Side-chain changes in a nanobody modelled against TusB

The target is the sulfurtransferase complex subunit TusB from Paraglaciecola.

Target sequence: MILHKLSASPFTSTSLIDCLKRAVTTDKILLTQDAIYTCQLKNAEDLLAPFAPIYCINDDLIARGIKLNQQLYQAVDYAHFVELSLTCKQVISW

Starting nanobody, numbered sequentially along the chain: QVQLQESGGGLVQAGGSLRLSCAASGHSIDYYNIGWFRQAPGKEREFVGAIRAIRGTTSYADSVKDRFTISRDNAKNTVYLEMNNLKPEDTAVYYCAAYSPLTSPRFREENFDYWGQGTQVTVSS

This is the structural model for those sequences.
Amino acid sequence: MILHKLSASPFTSTSLIDCLKRAVTTDKILLTQDAIYTCQLKNAEDLLAPFAPIYCINDDLIARGIKLNQQLYQAVDYAHFVELSLTCKQVISW
Amino acid sequence: QVQLQESGGGLVQAGGSLRLSCAASGHSIDYYNIGWFRQAPGKEREFVGAIRAIRGTTSYADSVKDRFTISRDNAKNTVYLEMNNLKPEDTAVYYCAAYSPLTSPRFREENFDYWGQGTQVTVSS
Repeated sequence: MILHKLSASPFTSTSLIDCLKRAVTTDKILLTQDAIYTCQLKNAEDLLAPFAPIYCINDDLIARGIKLNQQLYQAVDYAHFVELSLTCKQVISW
Repeated sequence: QVQLQESGGGLVQAGGSLRLSCAASGHSIDYYNIGWFRQAPGKEREFVGAIRAIRGTTSYADSVKDRFTISRDNAKNTVYLEMNNLKPEDTAVYYCAAYSPLTSPRFREENFDYWGQGTQVTVSS
């Protein structure tokens, strides 16, 4: 089980597609920084549902004025991120 | 963004085989769902098959299932349509088309944003 950490916007970067090509459904996905904009993709729910819940750093959501409207996503703070990383074999940053 | 060019069309006898190529430029083909469509004279363009960017799963129209195979070669930035046991009803202009997997899960014609110019396949009896 791998924690996949994304930081670049899917609108300007290939990192989300690169991540999804390698992730298996037992892996966890964490959205940080501009990767939070993933929640604005038209096909986000279909692509990400197998990996639910999709974790989003709460500070990054607040900084960008983004509210999570779908049950697909779960806001997390730094302490929760640390706990997630400890339950995974490794963290891959994209 | 991505530009597509089909090649490999031609005249072939019924029962024969042909391989079409869809070469991409301007962007890596690996980031797109790639579909093949065909249009016979006087008919509407119809779906032939597709390959997904993510995990590379393929899907085919019933009329070509088990005869046609789609594959991707990222080193050549090309998607192929291998056509076997060709029939006169396979005669058409074949188009490759692309769209981002981020926009839709469905291979509907209206979802494809980038189109090649087409290559003619003619199957003689």

All structures and effects on binding described here are computed, not measured, and may be mistaken.

The first candidate makes the changes Ile54→Val + Ser104→Thr in the binder. Ile54, in CDR2, rests against the target's Leu20, while Ser104, in CDR3, only grazes the target's Asn43. The candidate scores far below the starting design and has no reliable placement on the target. Valine is one carbon shorter and may fall short of Leu20, while threonine adds a branch close to the loop backbone, but their effects cannot be separated.

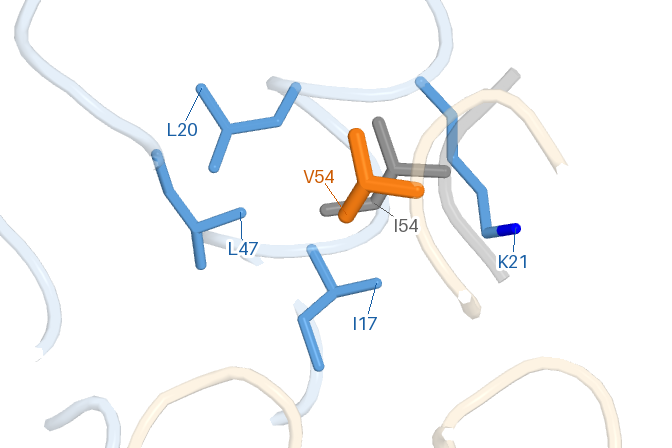
The Ile54→Val change near target Ile17, Leu20, Lys21 and Leu47, with the old side chain gray, the new one orange and target residues blue. Only one of the repeated predictions is pictured each time, with dashes for its possible hydrogen bonds; some don't hold up in repeat predictions, and the text doesn't count them.

The next change, Tyr31→Trp, is in CDR1. The tyrosine lies across the target's helical residues Thr14, Ile17 and Asp18 and hydrogen-bonds to Asp18. This candidate is a far poorer predicted binder than the starting design, and its position is uncertain. Tryptophan remains aromatic, but it is bulkier and lacks the hydroxyl, so it probably cannot reproduce both the fit against the helix and the bond to the aspartate.

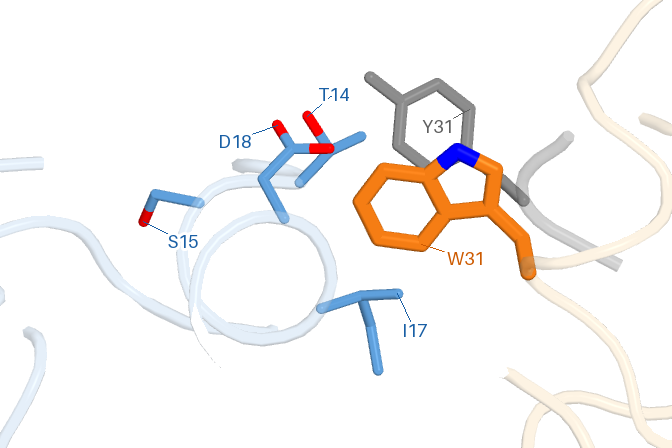
Tyr31→Trp beside target Thr14, Ser15, Ile17 and Asp18.

Arg55→Lys alters a CDR2 residue that hydrogen-bonds to the backbone of the target's Ala23. The candidate comes out ahead in the prediction and becomes the best design so far. Lys55 keeps that bond and also reaches the backbone of Leu20. Carbonyl groups are often exposed where a helix ends, and lysine's compact ammonium group may fit among them more readily than arginine's broad, flat tip.

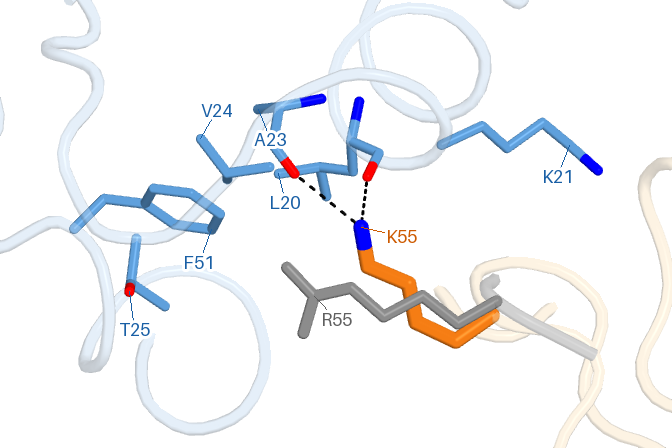
Arg55→Lys with target Leu20, Lys21, Ala23 and neighbouring residues.

With Lys55 carried forward, Thr103→Arg replaces a CDR3 residue that only brushes the target's Lys42 and Asn43. The result scores far below the best design so far. Arg103 makes marginal contact with Asn43, and although the binder's Ile54 gains contact with target Leu47, the binder's Leu102 loses its backbone-to-backbone hydrogen bond with Asn43. A long cationic side chain near Lys42 may displace the loop, which would explain how a peripheral position can matter so much.

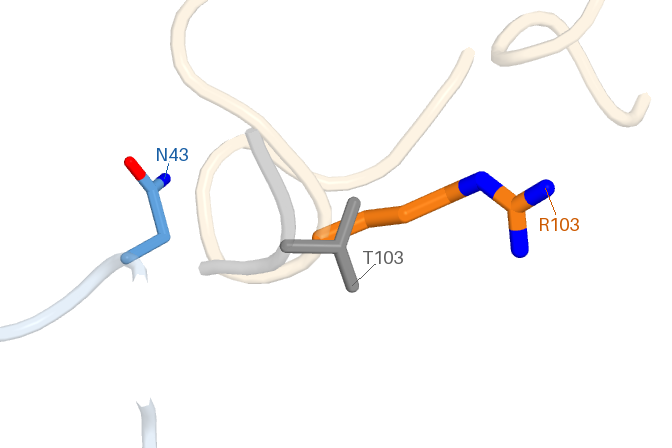
Thr103→Arg next to target Asn43.

Ser104→His changes the adjacent binder residue, which sits just within reach of the target's Asn43. This candidate is a poorer predicted binder. Histidine makes the same faint contact as serine, so the contacts do not account for the decline.

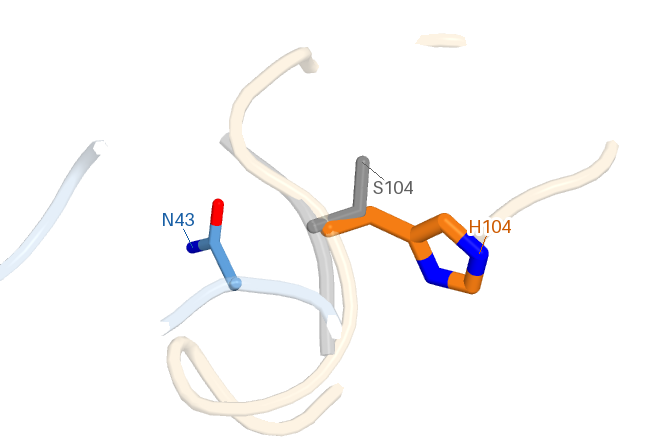
Ser104→His next to target Asn43.

In Leu102→Arg, the residue replaced is a CDR3 leucine that nestles against the target's Ile17 and Leu41 while its backbone bonds to that of Asn43. The candidate falls far behind in the prediction, with no dependable bound arrangement. The likely reason is that a charged group is costly to bury between hydrophobic side chains, where leucine fits without needing a polar partner.

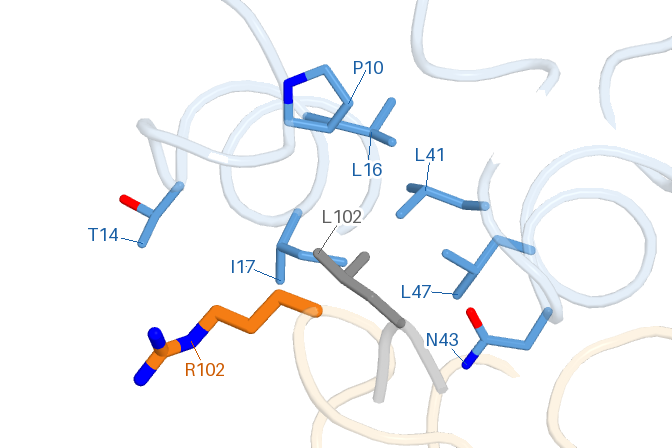
Leu102→Arg among target residues including Ile17, Leu41, Asn43 and Leu47.

Ile54→Gly + Pro101→Lys alters both CDR2 and CDR3. Ile54 contacts the target's Leu20, and Pro101 lies against target Ile17 and makes a backbone hydrogen bond to Asn43. The pair scores far below the best design so far, and the binder cannot be placed with confidence. Glycine removes a hydrophobic side chain, while lysine exchanges a rigid ring for a flexible, charged chain. Either could be responsible.

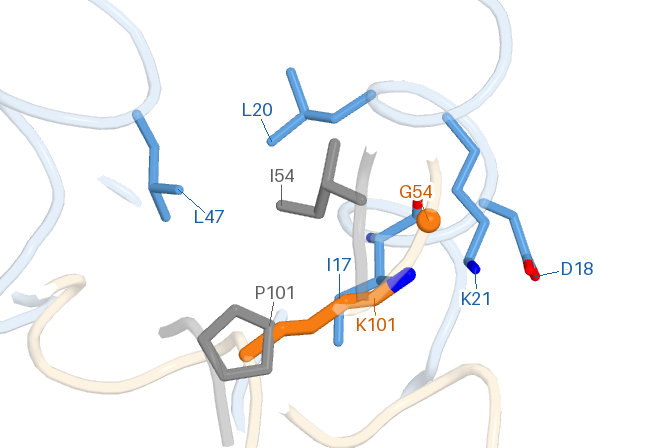
Ile54→Gly + Pro101→Lys laid onto the earlier design's pose, with target Ile17, Leu20, Lys21 and Leu47.

Ile54→Tyr puts an aromatic ring in place of the binder side chain that meets the target's Leu20. It gives a far poorer predicted binder with no well-defined position on the target. Because this change is made alone, it shows that position 54 is itself sensitive. A large, flat ring with a polar tip may be unable to occupy the space that suits a branched aliphatic group.

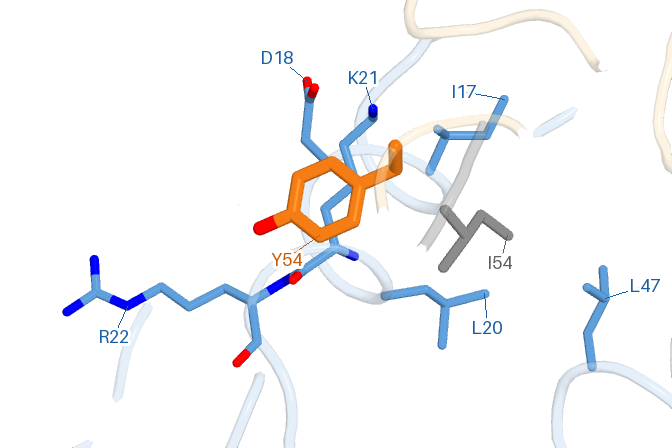
Ile54→Tyr laid onto the earlier design's pose, with target Ile17, Leu20, Lys21 and Leu47.

The following candidate carries Tyr99→Phe + Pro105→Ser, both in CDR3. Tyr99 has no persistent contact with the target, whereas Pro105 leans on the target's Asp46. The candidate scores above the best design so far and replaces it, so both changes join Lys55. Phe99 likewise makes no lasting target contact. Ser105 hydrogen-bonds to Asn43 instead of resting on Asp46, and the backbone of the binder's Ser104 now bonds to Asn43 too. Releasing the proline constraint may let the loop settle against this asparagine, although this comparison alone cannot divide the credit.

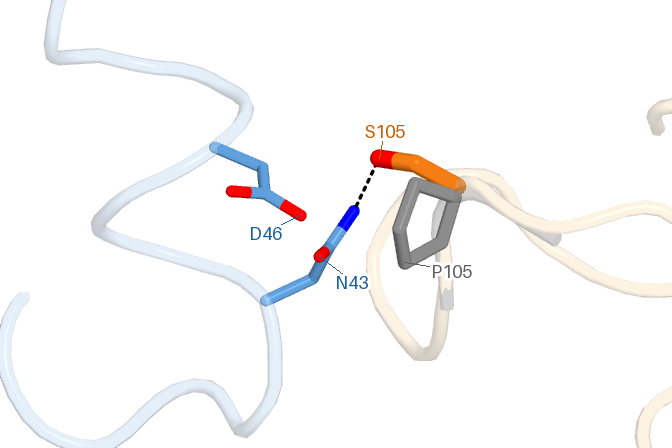
Pro105→Ser with target Asn43 and Asp46.

Ser105→Pro restores the original residue while keeping Phe99, replacing the serine that bonds to the target's Asn43. The candidate comes out behind in the prediction. Pro105 sits against Asn43 and Asp46, but it has neither a hydroxyl nor a backbone NH, and the hydrogen bond is gone. This isolates a benefit from serine, plausibly because a polar bond suits this surface better than simple contact. Whether Phe99 helps remains unknown.

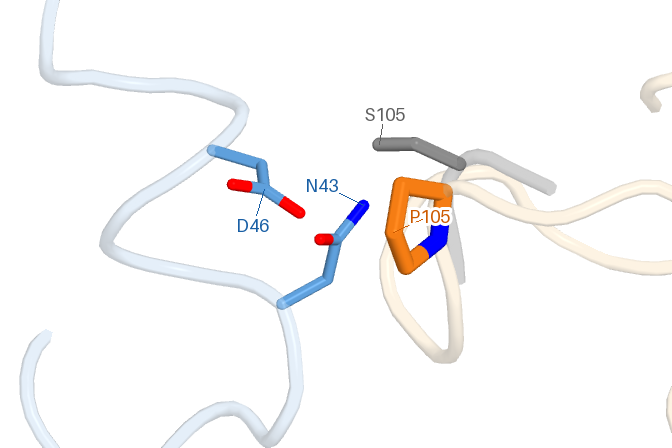
Ser105→Pro with target Asn43 and Asp46.

Ala53→Tyr + Ile54→Asp changes neighbouring CDR2 residues. The backbone of Ala53 hydrogen-bonds to the target's Lys21, and Ile54 touches Leu20. This candidate scores below the best design so far. Tyr53 now lies against Ile17 and Lys21, and Asp54 against Lys21, replacing the earlier contacts. The binder's Lys55 also loses its bond to the Leu20 backbone, while its framework residue Arg72 is no longer close to the like charge of Lys21. The new packing and the relief of repulsion may partly offset the losses, which could explain why the decline is milder than with the earlier replacements of Ile54.

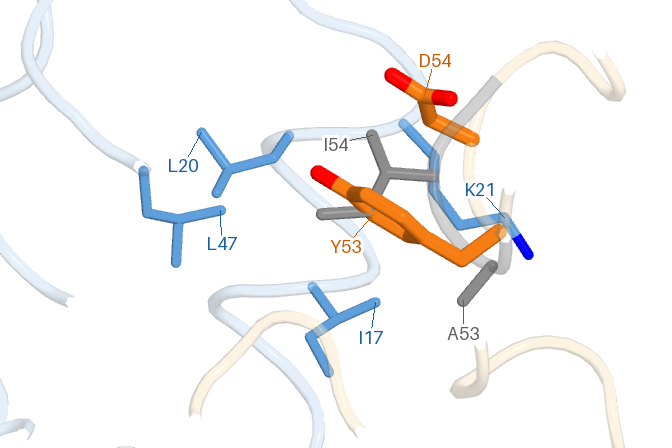
Ala53→Tyr + Ile54→Asp with target Ile17, Leu20, Lys21 and Leu47.

Tyr31→Leu + Lys55→Leu replaces two hydrogen-bonding side chains of the binder. Tyr31 covers the target's Thr14 and Ile17 and bonds to Asp18, and Lys55 in the current design bonds to the backbone of Leu20, Lys21 and Ala23. The candidate is a far poorer predicted binder, and no convincing complex emerges. A leucine side chain cannot supply the polar interactions at either site, though the share of each loss is unresolved.

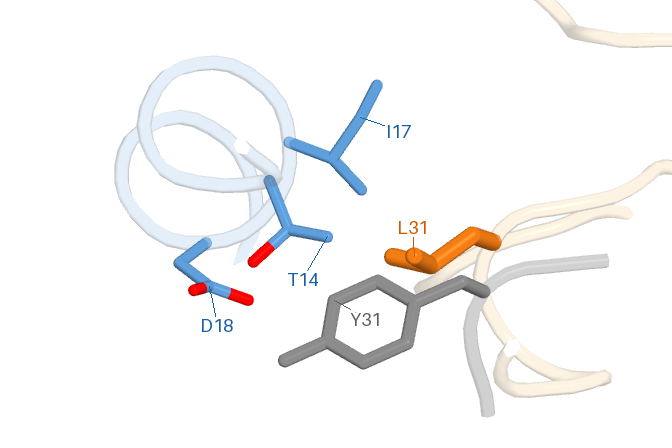
Tyr31→Leu beside target Thr14, Ile17 and Asp18.

Another candidate combines Ser100→Glu + Leu102→Asn in CDR3. Ser100 skims the target's Ile17, while Leu102 fits against Ile17 and Leu41 and pairs its backbone with Asn43. In the prediction it trails the best design so far by a wide margin, and its placement is unreliable. Both changes bring strongly polar groups toward a hydrophobic patch. Asparagine is close to leucine in size, which hints that size alone is insufficient, but the glutamate could also be at fault.

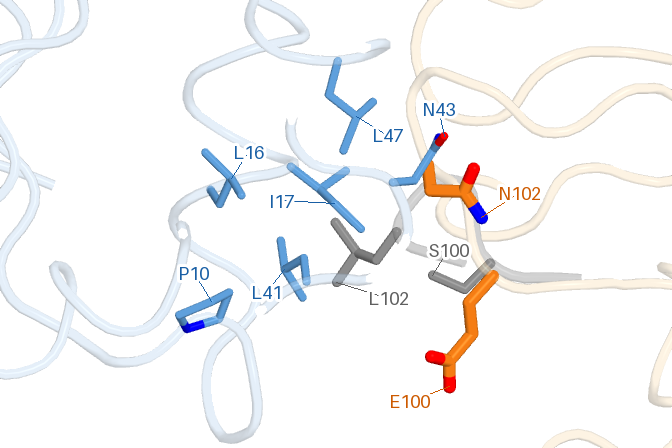
Ser100→Glu + Leu102→Asn laid onto the earlier design's pose, with target Ile17, Leu41, Asn43 and Leu47.

Ile54→Pro introduces a ring into the CDR2 backbone at the point of contact with the target's Leu20. The candidate scores far below the best design so far. Pro54 still touches Leu20 and also meets Lys21, but the backbone hydrogen bonds from the binder's Asp30 and Ala53 to Lys21 disappear. Arg72 is again no longer near that lysine. Proline probably reshapes the loop and shifts the binder around Lys21, so preserving a hydrophobic contact does not appear to be enough.

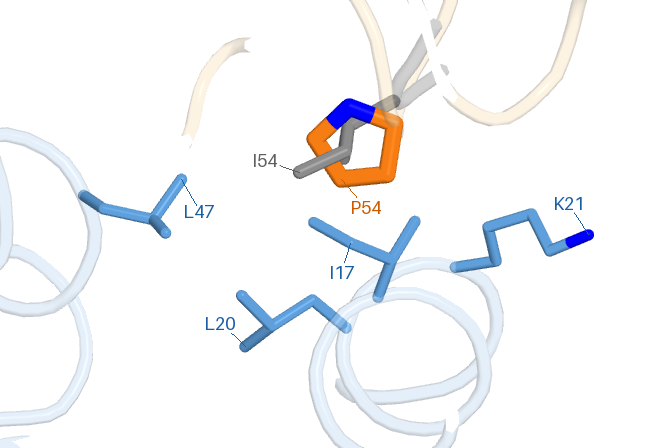
Ile54→Pro with target Ile17, Leu20, Lys21 and Leu47.

Leu102→Ser + Ser105→Ala makes two CDR3 side chains smaller. Leu102 contacts the target's Ile17 and Leu41, and both binder residues hydrogen-bond to Asn43, Leu102 through its backbone. This is a far poorer predicted binder, for which no trustworthy placement is found. Serine at 102 would leave the hydrophobic patch poorly covered, and alanine at 105 lacks a hydroxyl. Both are plausible costs that the paired changes cannot distinguish.

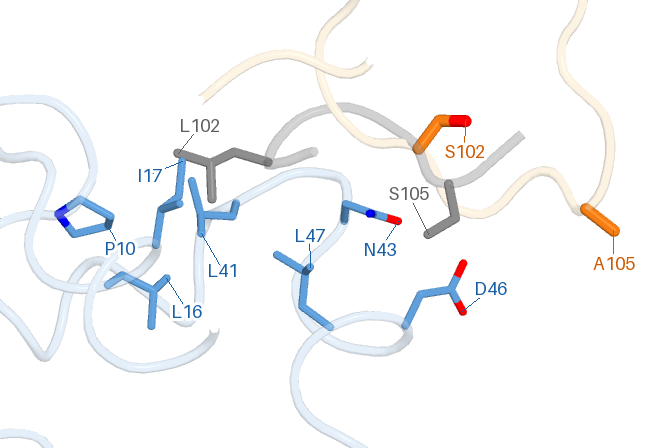
Leu102→Ser + Ser105→Ala laid onto the earlier design's pose, with target Ile17, Leu41, Asn43 and Asp46.

Pro101→Glu replaces the binder proline that rests on the target's Ile17 and bonds through its backbone to Asn43. The candidate comes out far behind in the prediction, without a clearly defined bound position. Like the lysine tried here earlier, glutamate is flexible and charged. The likely problem is therefore the loss of a rigid, nonpolar ring against Ile17, whichever charge replaces it.

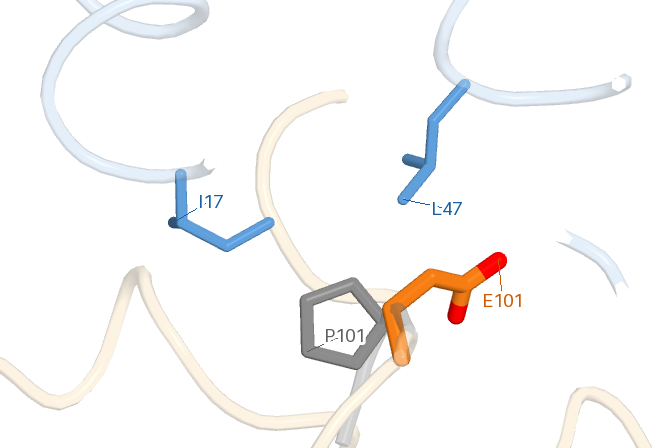
Pro101→Glu near target Ile17 and Leu47.

Tyr31→Gly + Thr103→Asp changes the binder's tyrosine over target Thr14, Ile17 and Asp18, along with the threonine at the fringe of target Lys42 and Asn43. The candidate scores far below the best design so far, and how it would sit on the target is unclear. Glycine offers neither the ring nor the hydroxyl of tyrosine. However, position 103 has also proved sensitive on its own, so the aspartate may contribute.

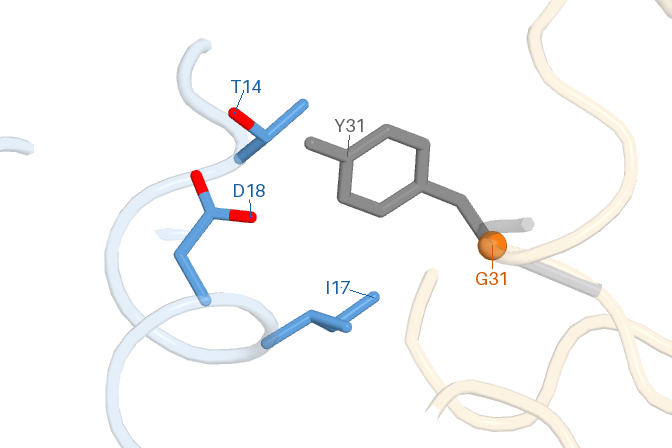
Tyr31→Gly + Thr103→Asp laid onto the earlier design's pose, with target Thr14, Ile17 and Asp18.

The best design overall carries Arg55→Lys + Tyr99→Phe + Pro105→Ser. It is a far better predicted binder than the starting nanobody, and its interface is modelled with confidence.

Final sequence: QVQLQESGGGLVQAGGSLRLSCAASGHSIDYYNIGWFRQAPGKEREFVGAIRAIKGTTSYADSVKDRFTISRDNAKNTVYLEMNNLKPEDTAVYYCAAFSPLTSSRFREENFDYWGQGTQVTVSS

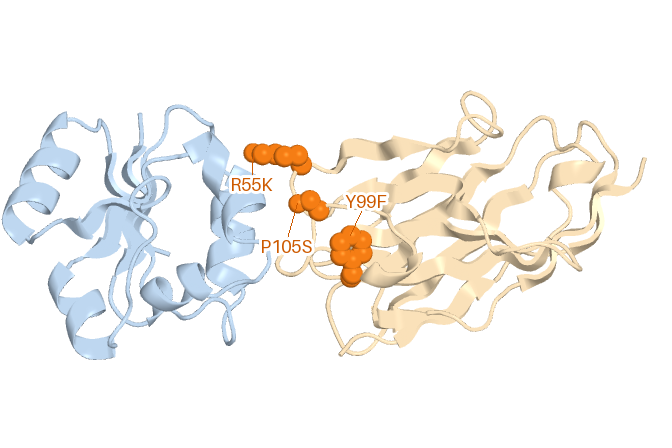
The whole final complex, with the target pale blue, the binder pale orange and the side chains that differ from the start as orange spheres.

Against this surface of TusB, the predictions favor a close hydrophobic fit surrounded by well-placed hydrogen bonds. On the target helix, they favor tyrosine at binder position 31, covering Thr14 and Ile17 and bonding to Asp18, and isoleucine at 54 against Leu20. Lysine is preferred to arginine at 55, where it meets the backbone of Leu20, Lys21 and Ala23. The target's Lys21 is also held by a salt bridge from the binder's Asp30 and by backbone bonds from Asp30 and Ala53. In CDR3, the predictions favor a rigid proline at 101 against Ile17, a nonpolar leucine at 102 against Ile17 and Leu41, and a small polar serine at 105. The target's Asn43 anchors this loop, bonding to Ser105 and to the backbone of Pro101, Leu102 and Ser104.

The predictions argue against charged or polar replacements at 101 and 102, larger side chains at 103 and 104, and proline at 54 or 105. They also discourage assuming that a similar residue will serve, since even tryptophan in place of Tyr31 fares poorly. Additional contact is not favored when it comes at the expense of the backbone hydrogen bonds to the target's Lys21 and Asn43.